# Shaping a minibinder for a bacterial chalcone isomerase

The surface this binder covers centres on a loop carrying two neighbouring phenylalanines, with another loop and several positively charged side chains nearby. It belongs to a chalcone isomerase from Gammaproteobacteria, and the binder is a helical miniprotein of 65 residues. None of these designs has been made or assayed, so every structure and binding effect is a prediction.

Target sequence: MKSLLPFTLAASLLASPMVNAMEIAGIKLADQVQVQQSELQLNGAGVRSKFFMDLYVGSLYLSAPAHDLASVLTQPNVMINLDITSGLISSDKMKDAITEGFDLATANNTAPLQARINEFMGLFSEAITPGDQFSFLVQPGVGVSCSKNGTLLATIKGDDFSHALLAIWLGQAPAQKSLKQAMLGE

Starting binder: SSEDELALYMEVLATIQMSPEEIEEKFKNIEEDEEDDQELYELAKRFANGEASEDDLEEFLKKHA

The two are predicted to dock like this:
Amino acid sequence: MKSLLPFTLAASLLASPMVNAMEIAGIKLADQVQVQQSELQLNGAGVRSKFFMDLYVGSLYLSAPAHDLASVLTQPNVMINLDITSGLISSDKMKDAITEGFDLATANNTAPLQARINEFMGLFSEAITPGDQFSFLVQPGVGVSCSKNGTLLATIKGDDFSHALLAIWLGQAPAQKSLKQAMLGE
Amino acid sequence: SSEDELALYMEVLATIQMSPEEIEEKFKNIEEDEEDDQELYELAKRFANGEASEDDLEEFLKKHA
Repeated sequence: MKSLLPFTLAASLLASPMVNAMEIAGIKLADQVQVQQSELQLNGAGVRSKFFMDLYVGSLYLSAPAHDLASVLTQPNVMINLDITSGLISSDKMKDAITEGFDLATANNTAPLQARINEFMGLFSEAITPGDQFSFLVQPGVGVSCSKNGTLLATIKGDDFSHALLAIWLGQAPAQKSLKQAMLGE
Repeated sequence: SSEDELALYMEVLATIQMSPEEIEEKFKNIEEDEEDDQELYELAKRFANGEASEDDLEEFLKKHA
């Protein structure tokens, strides 16, 4: 005859569902990021690759969902993060890629931006290693605040520069079409 | 760095040694506007057809390394 077991309320594993962290190429992406007094949502993320090697993860954080550059440009805060996954991205290779990106984004009309492009390129002069994160926070009327591994390096003024920078990833001639589609939530 | 260049060289060397069937499988999903990957695809096809030389490989590596 079995004695009546004490009723134990099953310890509920009522852990809140984990925040949906997206993981791509070994990089965990938060669903939300805090920027100054604003909270931005992950709009999308993808991999920049070359010759079937993952170079970095690019992610786009916005105040509201957007699926094209025109809609992104209406946002009060636009943040692109680049999470470096490969040792193939030296300082020089990053500068070359950015130079090509601006050429494509501006249809080779970089002259009005050249001084600010040179300033932006200077932010990549130190060694780049896997695990590095670059963050570009675009705010209309302010410009783009550029950080490396959480440290602000510079704020480059001008909405014309900021739009050209965003167009590198999100424009009509993007760095990689699949990355653009992924960052735009497609 | 020399380690990163080696990884690139090894990927290219492995790709140009592929059979036509392996090449088509590897490149089946690349976009037409991914110009660098398209260049590697065309180089690999030329090697598979006996239409490429060491000079072609060297030129490719100088451009992309």

In the starting model, the target's Phe51 is surrounded by the binder's Leu8, Glu11, Asp36, Leu40, Phe60 and His64, while binder Asp37 hydrogen bonds to its backbone. The target's Phe52 rests against binder Lys26, Phe27 and Ile30. Each variant is built from the current lead, initially the starting design, and compared with it.

1. What happens with methionine in place of the binder's Gln38? Predicted binding is essentially unchanged. This position in the third helix has no steady contact with the target as either residue, which probably explains why trading a polar side chain for a greasy one matters so little. Elsewhere, binder Glu11 slips off target Phe51 and binder Ile30 off target Phe52, without a clear cost. The starting design remains the current lead.

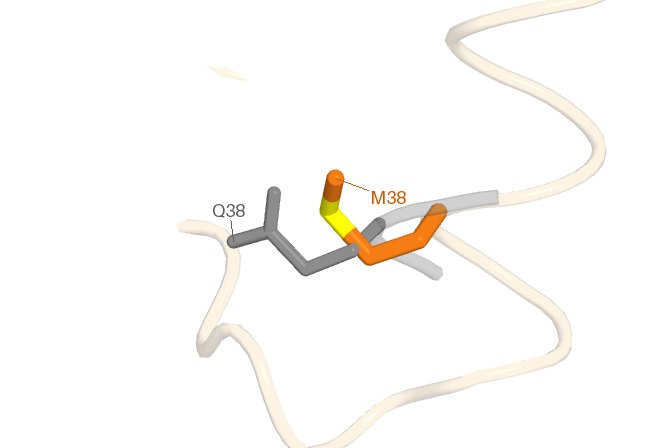
Methionine in place of binder Gln38, with the old side chain in gray and the new one in orange; target residues, blue in these close-ups, are too distant to appear. Dashes in these pictures mark polar contacts in a single prediction; the text counts only contacts that most of the models share.

2. How does the binder fare with glutamine in place of Asp4 and serine in place of Leu40? It ranks worse, and both substitutions are set aside. Asp4, in the first helix, lay against the target's Gly87 and Leu88, and Leu40, in the third, touched target Phe51. The variant has no reliably modelled position on the target, so its new contacts are unknown. A small, polar serine could leave the aromatic ring poorly covered, but the glutamine may also contribute.

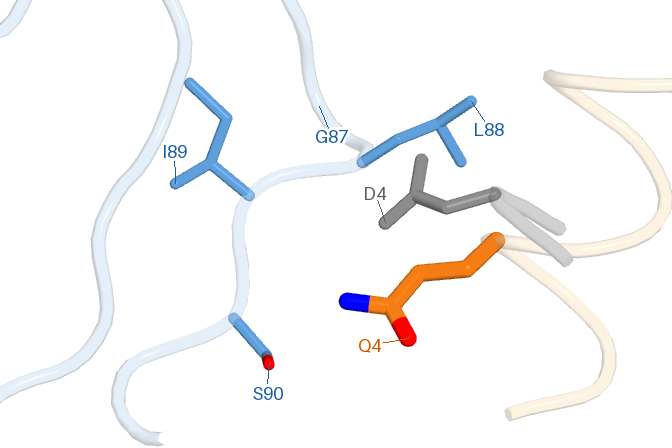
Glutamine in place of binder Asp4, beside target Gly87, Leu88, Ile89 and Ser90.

3. What about phenylalanine in place of Glu11, together with valine in place of Asp36? Predicted binding is reduced, and the current lead stays. Both original residues touched the target's Phe51, and Asp36, in the third helix, also formed a salt bridge with target Lys50. Valine cannot make that charge pair, and a new ring at position 11 might crowd the loop. With the binding arrangement now uncertain, neither explanation can be singled out.

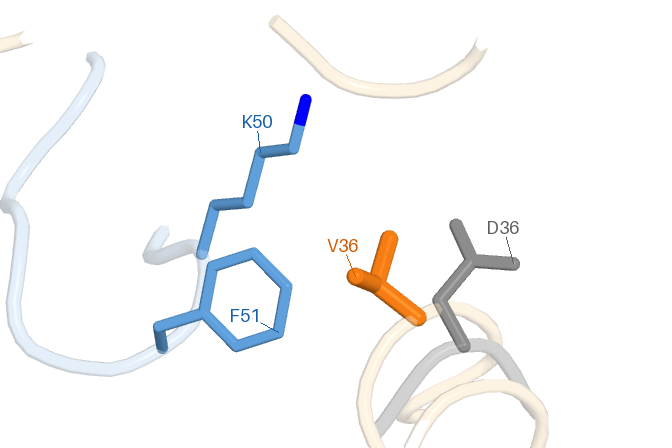
Valine in place of binder Asp36, near target Lys50 and Phe51.

4. Where do tyrosine in place of Glu11 and methionine in place of Phe60 leave the design? It comes out behind in the prediction and is dropped. Glu11 and Phe60 reached the target's Phe51 from the first and fourth helices. The variant adds an aromatic ring at one site and swaps a ring for a flexible chain at the other, and it yields no dependable model of the complex. Either change could disturb the fit around Phe51.

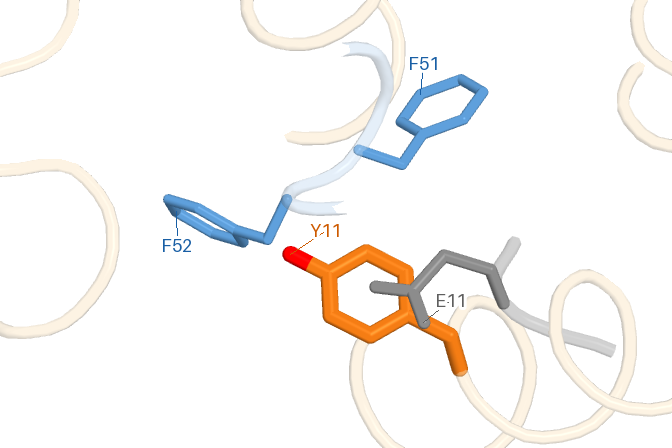
Tyrosine in place of binder Glu11, shown with target Phe51 and Phe52.

5. What does isoleucine in place of Phe27 do? The variant ranks worse and is not kept. Phe27, in the binder's second helix, lay against the target's Phe52, whereas the isoleucine version cannot be placed on the target with confidence. Both residues are hydrophobic, so shape is the likely issue: a shorter, branched side chain lacks the reach and flat face of a ring.

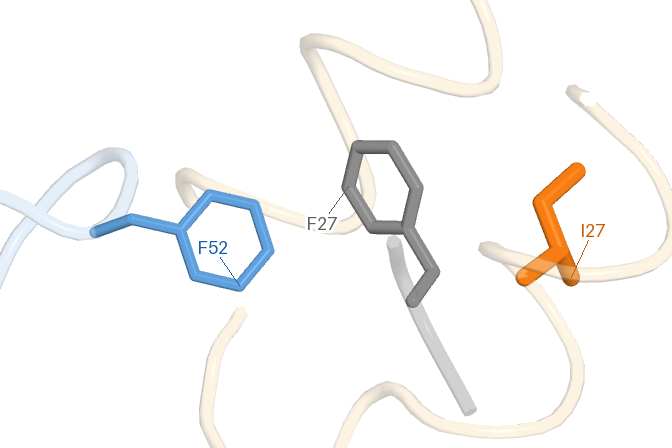
Isoleucine in place of binder Phe27, next to target Phe52.

6. And methionine in place of Phe27, with glutamate in place of Asp33? Predicted binding is reduced, leaving the starting design in front. Asp33, in a binder loop, touched the target's Lys177, and glutamate keeps its charge on a longer chain. Methionine removes the ring that met target Phe52. No trustworthy complex emerges, and although the result echoes the isoleucine variant, the two substitutions cannot be separated.

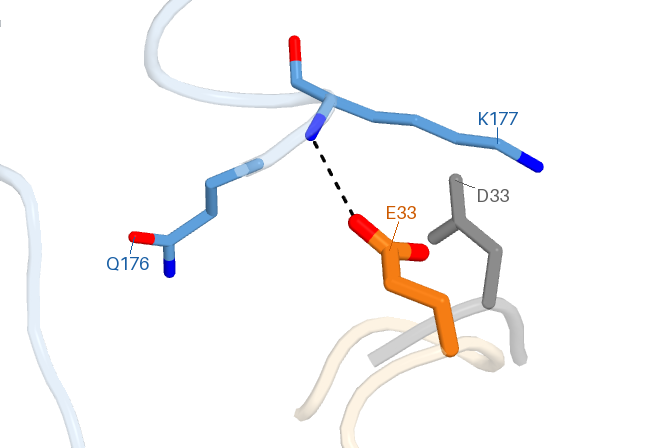
Glutamate in place of binder Asp33, near target Gln176 and Lys177.

7. What comes of alanine in place of Asp4? Predicted binding is improved, and this becomes the current lead. Alanine touches the target's Gly87 and Leu88, just as aspartate did. A small, uncharged, helix-friendly residue plausibly suits a patch that offers no charged side chain to pair with. Farther away, binder Glu31 gains hydrogen bonds to the backbone and side chain of target Ser178, while binder Glu11 loosens from target Phe51. Some of the benefit may therefore come from a shift in how the binder sits.

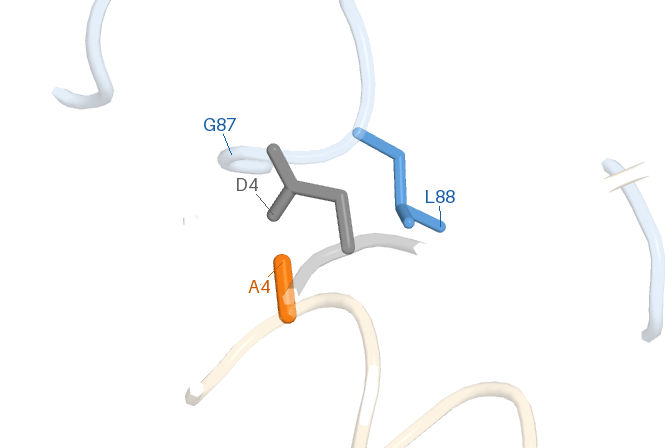
Alanine in place of binder Asp4, alongside target Gly87 and Leu88.

8. How do leucine in place of Glu11 and tryptophan in place of Leu40 work out? The pair falls far behind in the prediction and is discarded. In the current lead, Glu11 only grazes the target's Phe51 and Phe52, while Leu40 sits against Phe51. The variant's placement is too uncertain to read contacts from. Tryptophan may be too bulky for a space that leucine already fills, though the change at position 11 could share the blame.

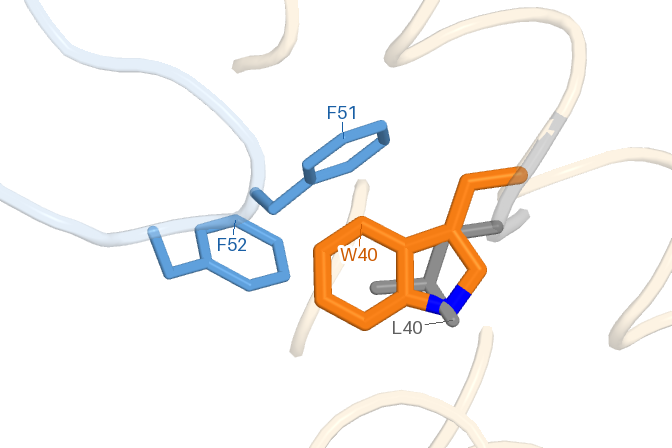
Tryptophan in place of binder Leu40, with target Phe51 and Phe52.

9. What is the effect of serine in place of Phe60? Predicted binding is sharply reduced, so Phe60 stays. Its ring formed part of the hydrophobic enclosure around the target's Phe51, and with serine no convincing bound arrangement is found. Such a small, polar replacement probably opens a gap there and may also loosen the binder's own core.

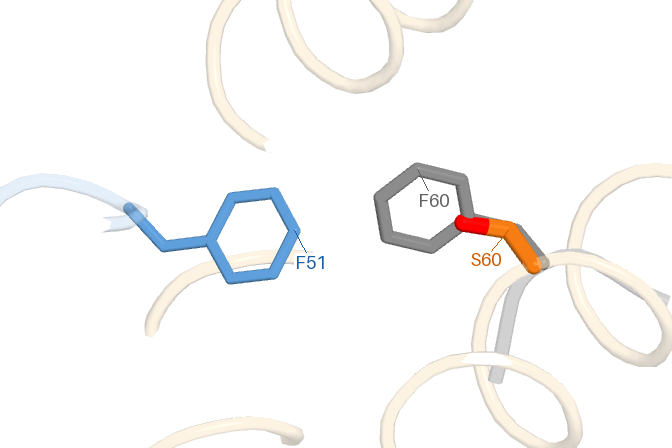
Serine in place of binder Phe60, laid onto the earlier design's pose beside target Phe51.

10. How about glutamine in place of Asp37? It ranks much worse, and the current lead is retained. From the third helix, Asp37 made a hydrogen bond to the backbone of the target's Phe51. Glutamine can hydrogen bond too, but it is longer and neutral, and the modelled complex becomes unreliable. The bond seems to depend on aspartate's short reach, its charge, or both.

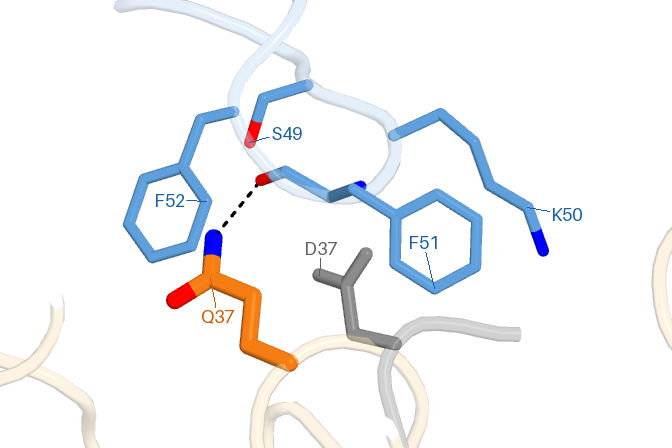
Glutamine in place of binder Asp37, near target Ser49, Lys50, Phe51 and Phe52.

11. What follows from glutamine in place of Glu11? The variant comes out far ahead in the prediction and takes over as the current lead, with Ala4 carried along. Glutamate only brushed the target's Phe51 and Phe52. Glutamine hydrogen bonds to the backbone of Phe51 and nestles against both that residue and target Met53. The two side chains are nearly the same size, but an amide can donate a hydrogen bond to a backbone carbonyl and is easier to bury than a charge. Both properties probably help beside this hydrophobic loop.

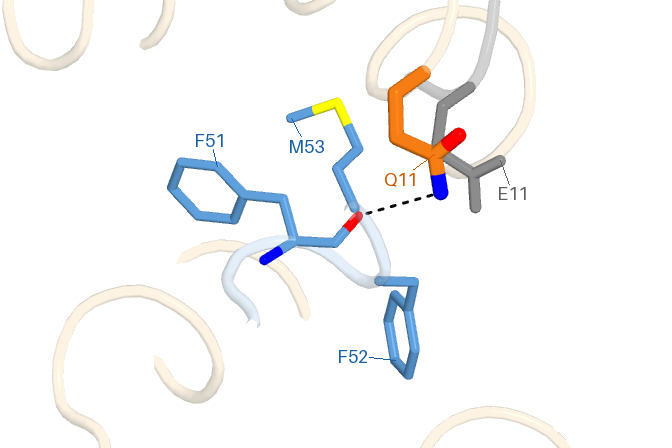
Glutamine in place of binder Glu11, shown with target Phe51, Phe52 and Met53.

12. What happens with isoleucine in place of Ala7 and glycine in place of Asp33? Predicted binding is greatly reduced, and the pair is not adopted. Ala7, in the first helix, made only glancing contact with the target's Met53, while Asp33 formed a salt bridge with target Lys177 in the current lead. Glycine removes that charge and can make the binder's loop floppier; isoleucine adds bulk near the interface. Without a credible model of the complex, either could be responsible.

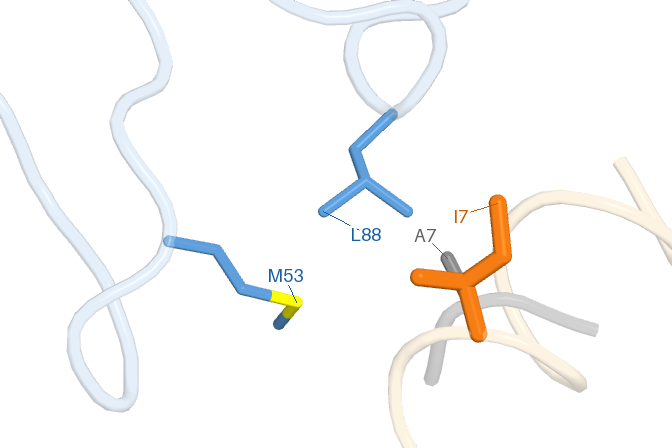
Isoleucine in place of binder Ala7, near target Met53 and Leu88.

13. What about isoleucine in place of both Ala7 and Thr15? This variant ranks better and becomes the current lead, keeping Ala4 and Gln11. Ile7 reaches the target's Gly87, where alanine had merely skimmed target Met53. Ile15 meets target Phe52, whereas threonine had no steady partner. Binder Glu34 also gains contact with target Gln176. Extra hydrophobic coverage from the first helix is a reasonable explanation, though neither isoleucine is tried alone. Since Ile7 is compatible with an improvement here, Gly33 looks the likelier culprit in the previous variant.

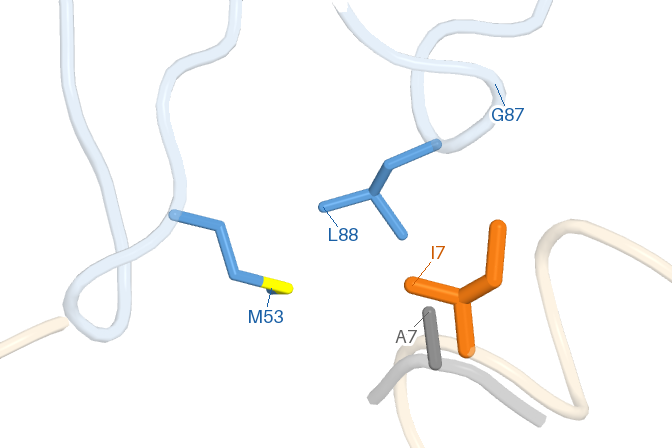
Isoleucine in place of binder Ala7, with target Met53, Gly87 and Leu88.

14. How does the design respond to tyrosine in place of Phe27 and asparagine in place of Asp36? It lands far behind in the prediction, and neither substitution is kept. Tyr27 still touches the target's Phe52, and Asn36 still touches target Lys50 and Phe51. However, the salt bridge to Lys50 disappears, as does a hydrogen bond from binder Glu31 to the backbone of target Lys177. Those losses may explain the drop, but tyrosine's added hydroxyl could also be unwelcome in a hydrophobic spot.

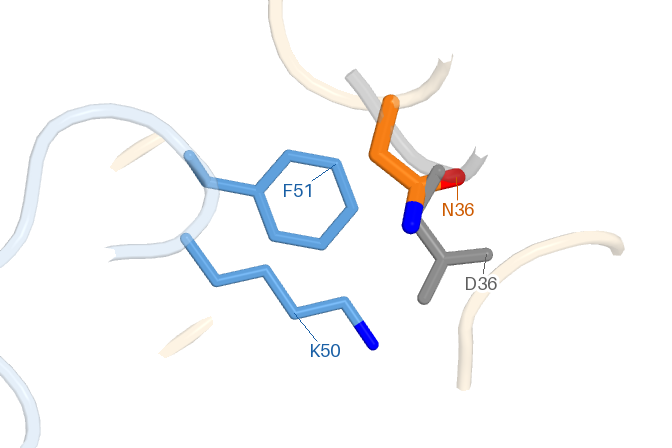
Asparagine in place of binder Asp36, beside target Lys50 and Phe51.

15. What does alanine in place of Gln11 do? Predicted binding is strongly reduced, so Gln11 stays. Glutamine hydrogen bonded to the backbone of the target's Phe51 and lay against target Met53, while alanine makes no lasting contact. Alanine is also uncharged, which suggests that glutamine's advantage over glutamate involves its reach and amide group as well as the removal of a charge.

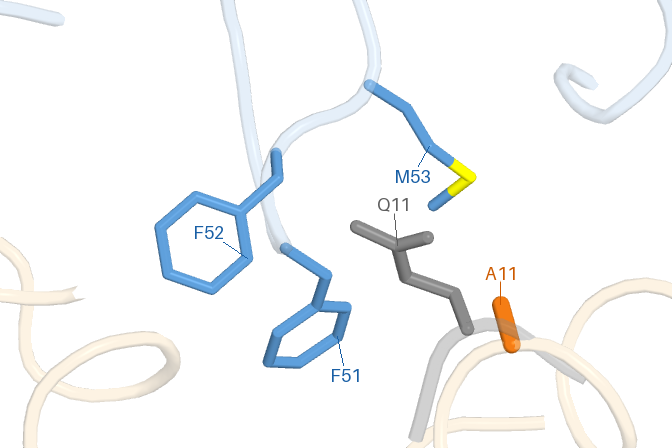
Alanine in place of binder Gln11, near target Phe51, Phe52 and Met53.

The best design overall is variant 13, with Ala4, Ile7, Gln11 and Ile15, all in the first helix. Its interface is modelled with confidence, and its predicted binding is far better than that of the starting design.

Final binder: SSEAELILYMQVLAIIQMSPEEIEEKFKNIEEDEEDDQELYELAKRFANGEASEDDLEEFLKKHA

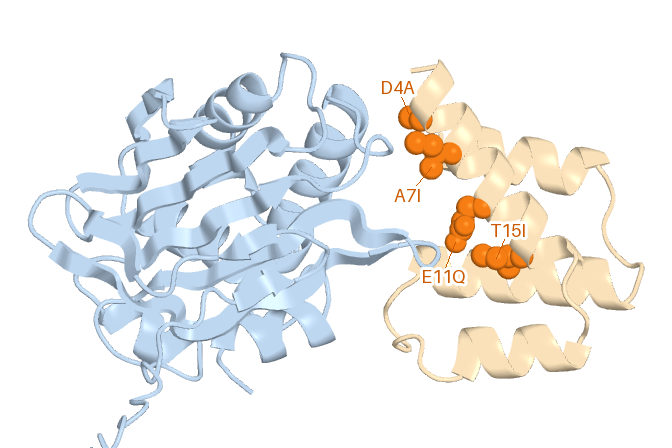
The whole final complex, with the target in pale blue, the binder in pale orange and the side chains that differ from the start as orange spheres.

For this target, the predictions favor a close, largely hydrophobic fit around its Phe51 and Phe52. Binder Leu8, Leu40, Phe60 and His64 enclose the first ring, while Ile15, Lys26, Phe27 and Ile30 meet the second. Single substitutions support keeping phenylalanine at 27 and 60. The backbone of target Phe51 calls for specific polar partners: glutamine at binder position 11 and aspartate at 37.

Toward the target's Gly87 and Leu88, the predictions favor a small nonpolar residue at binder position 4 and accommodate isoleucine at 7. Around the rim, acidic residues suit the target's positive charges. Binder Asp36 pairs with target Lys50, binder Glu34 pairs with target Arg48, and binder Glu31 hydrogen bonds to target Lys177 and Ser178.

The clearest things to avoid are isoleucine at binder position 27, serine at 60, glutamine at 37, and glutamate or alanine at 11. Large hydrophobic residues at 11, resizing Leu40, and removing the charge at 33 or 36 also accompany weaker predicted binding, though only in paired substitutions, so those cautions are less certain.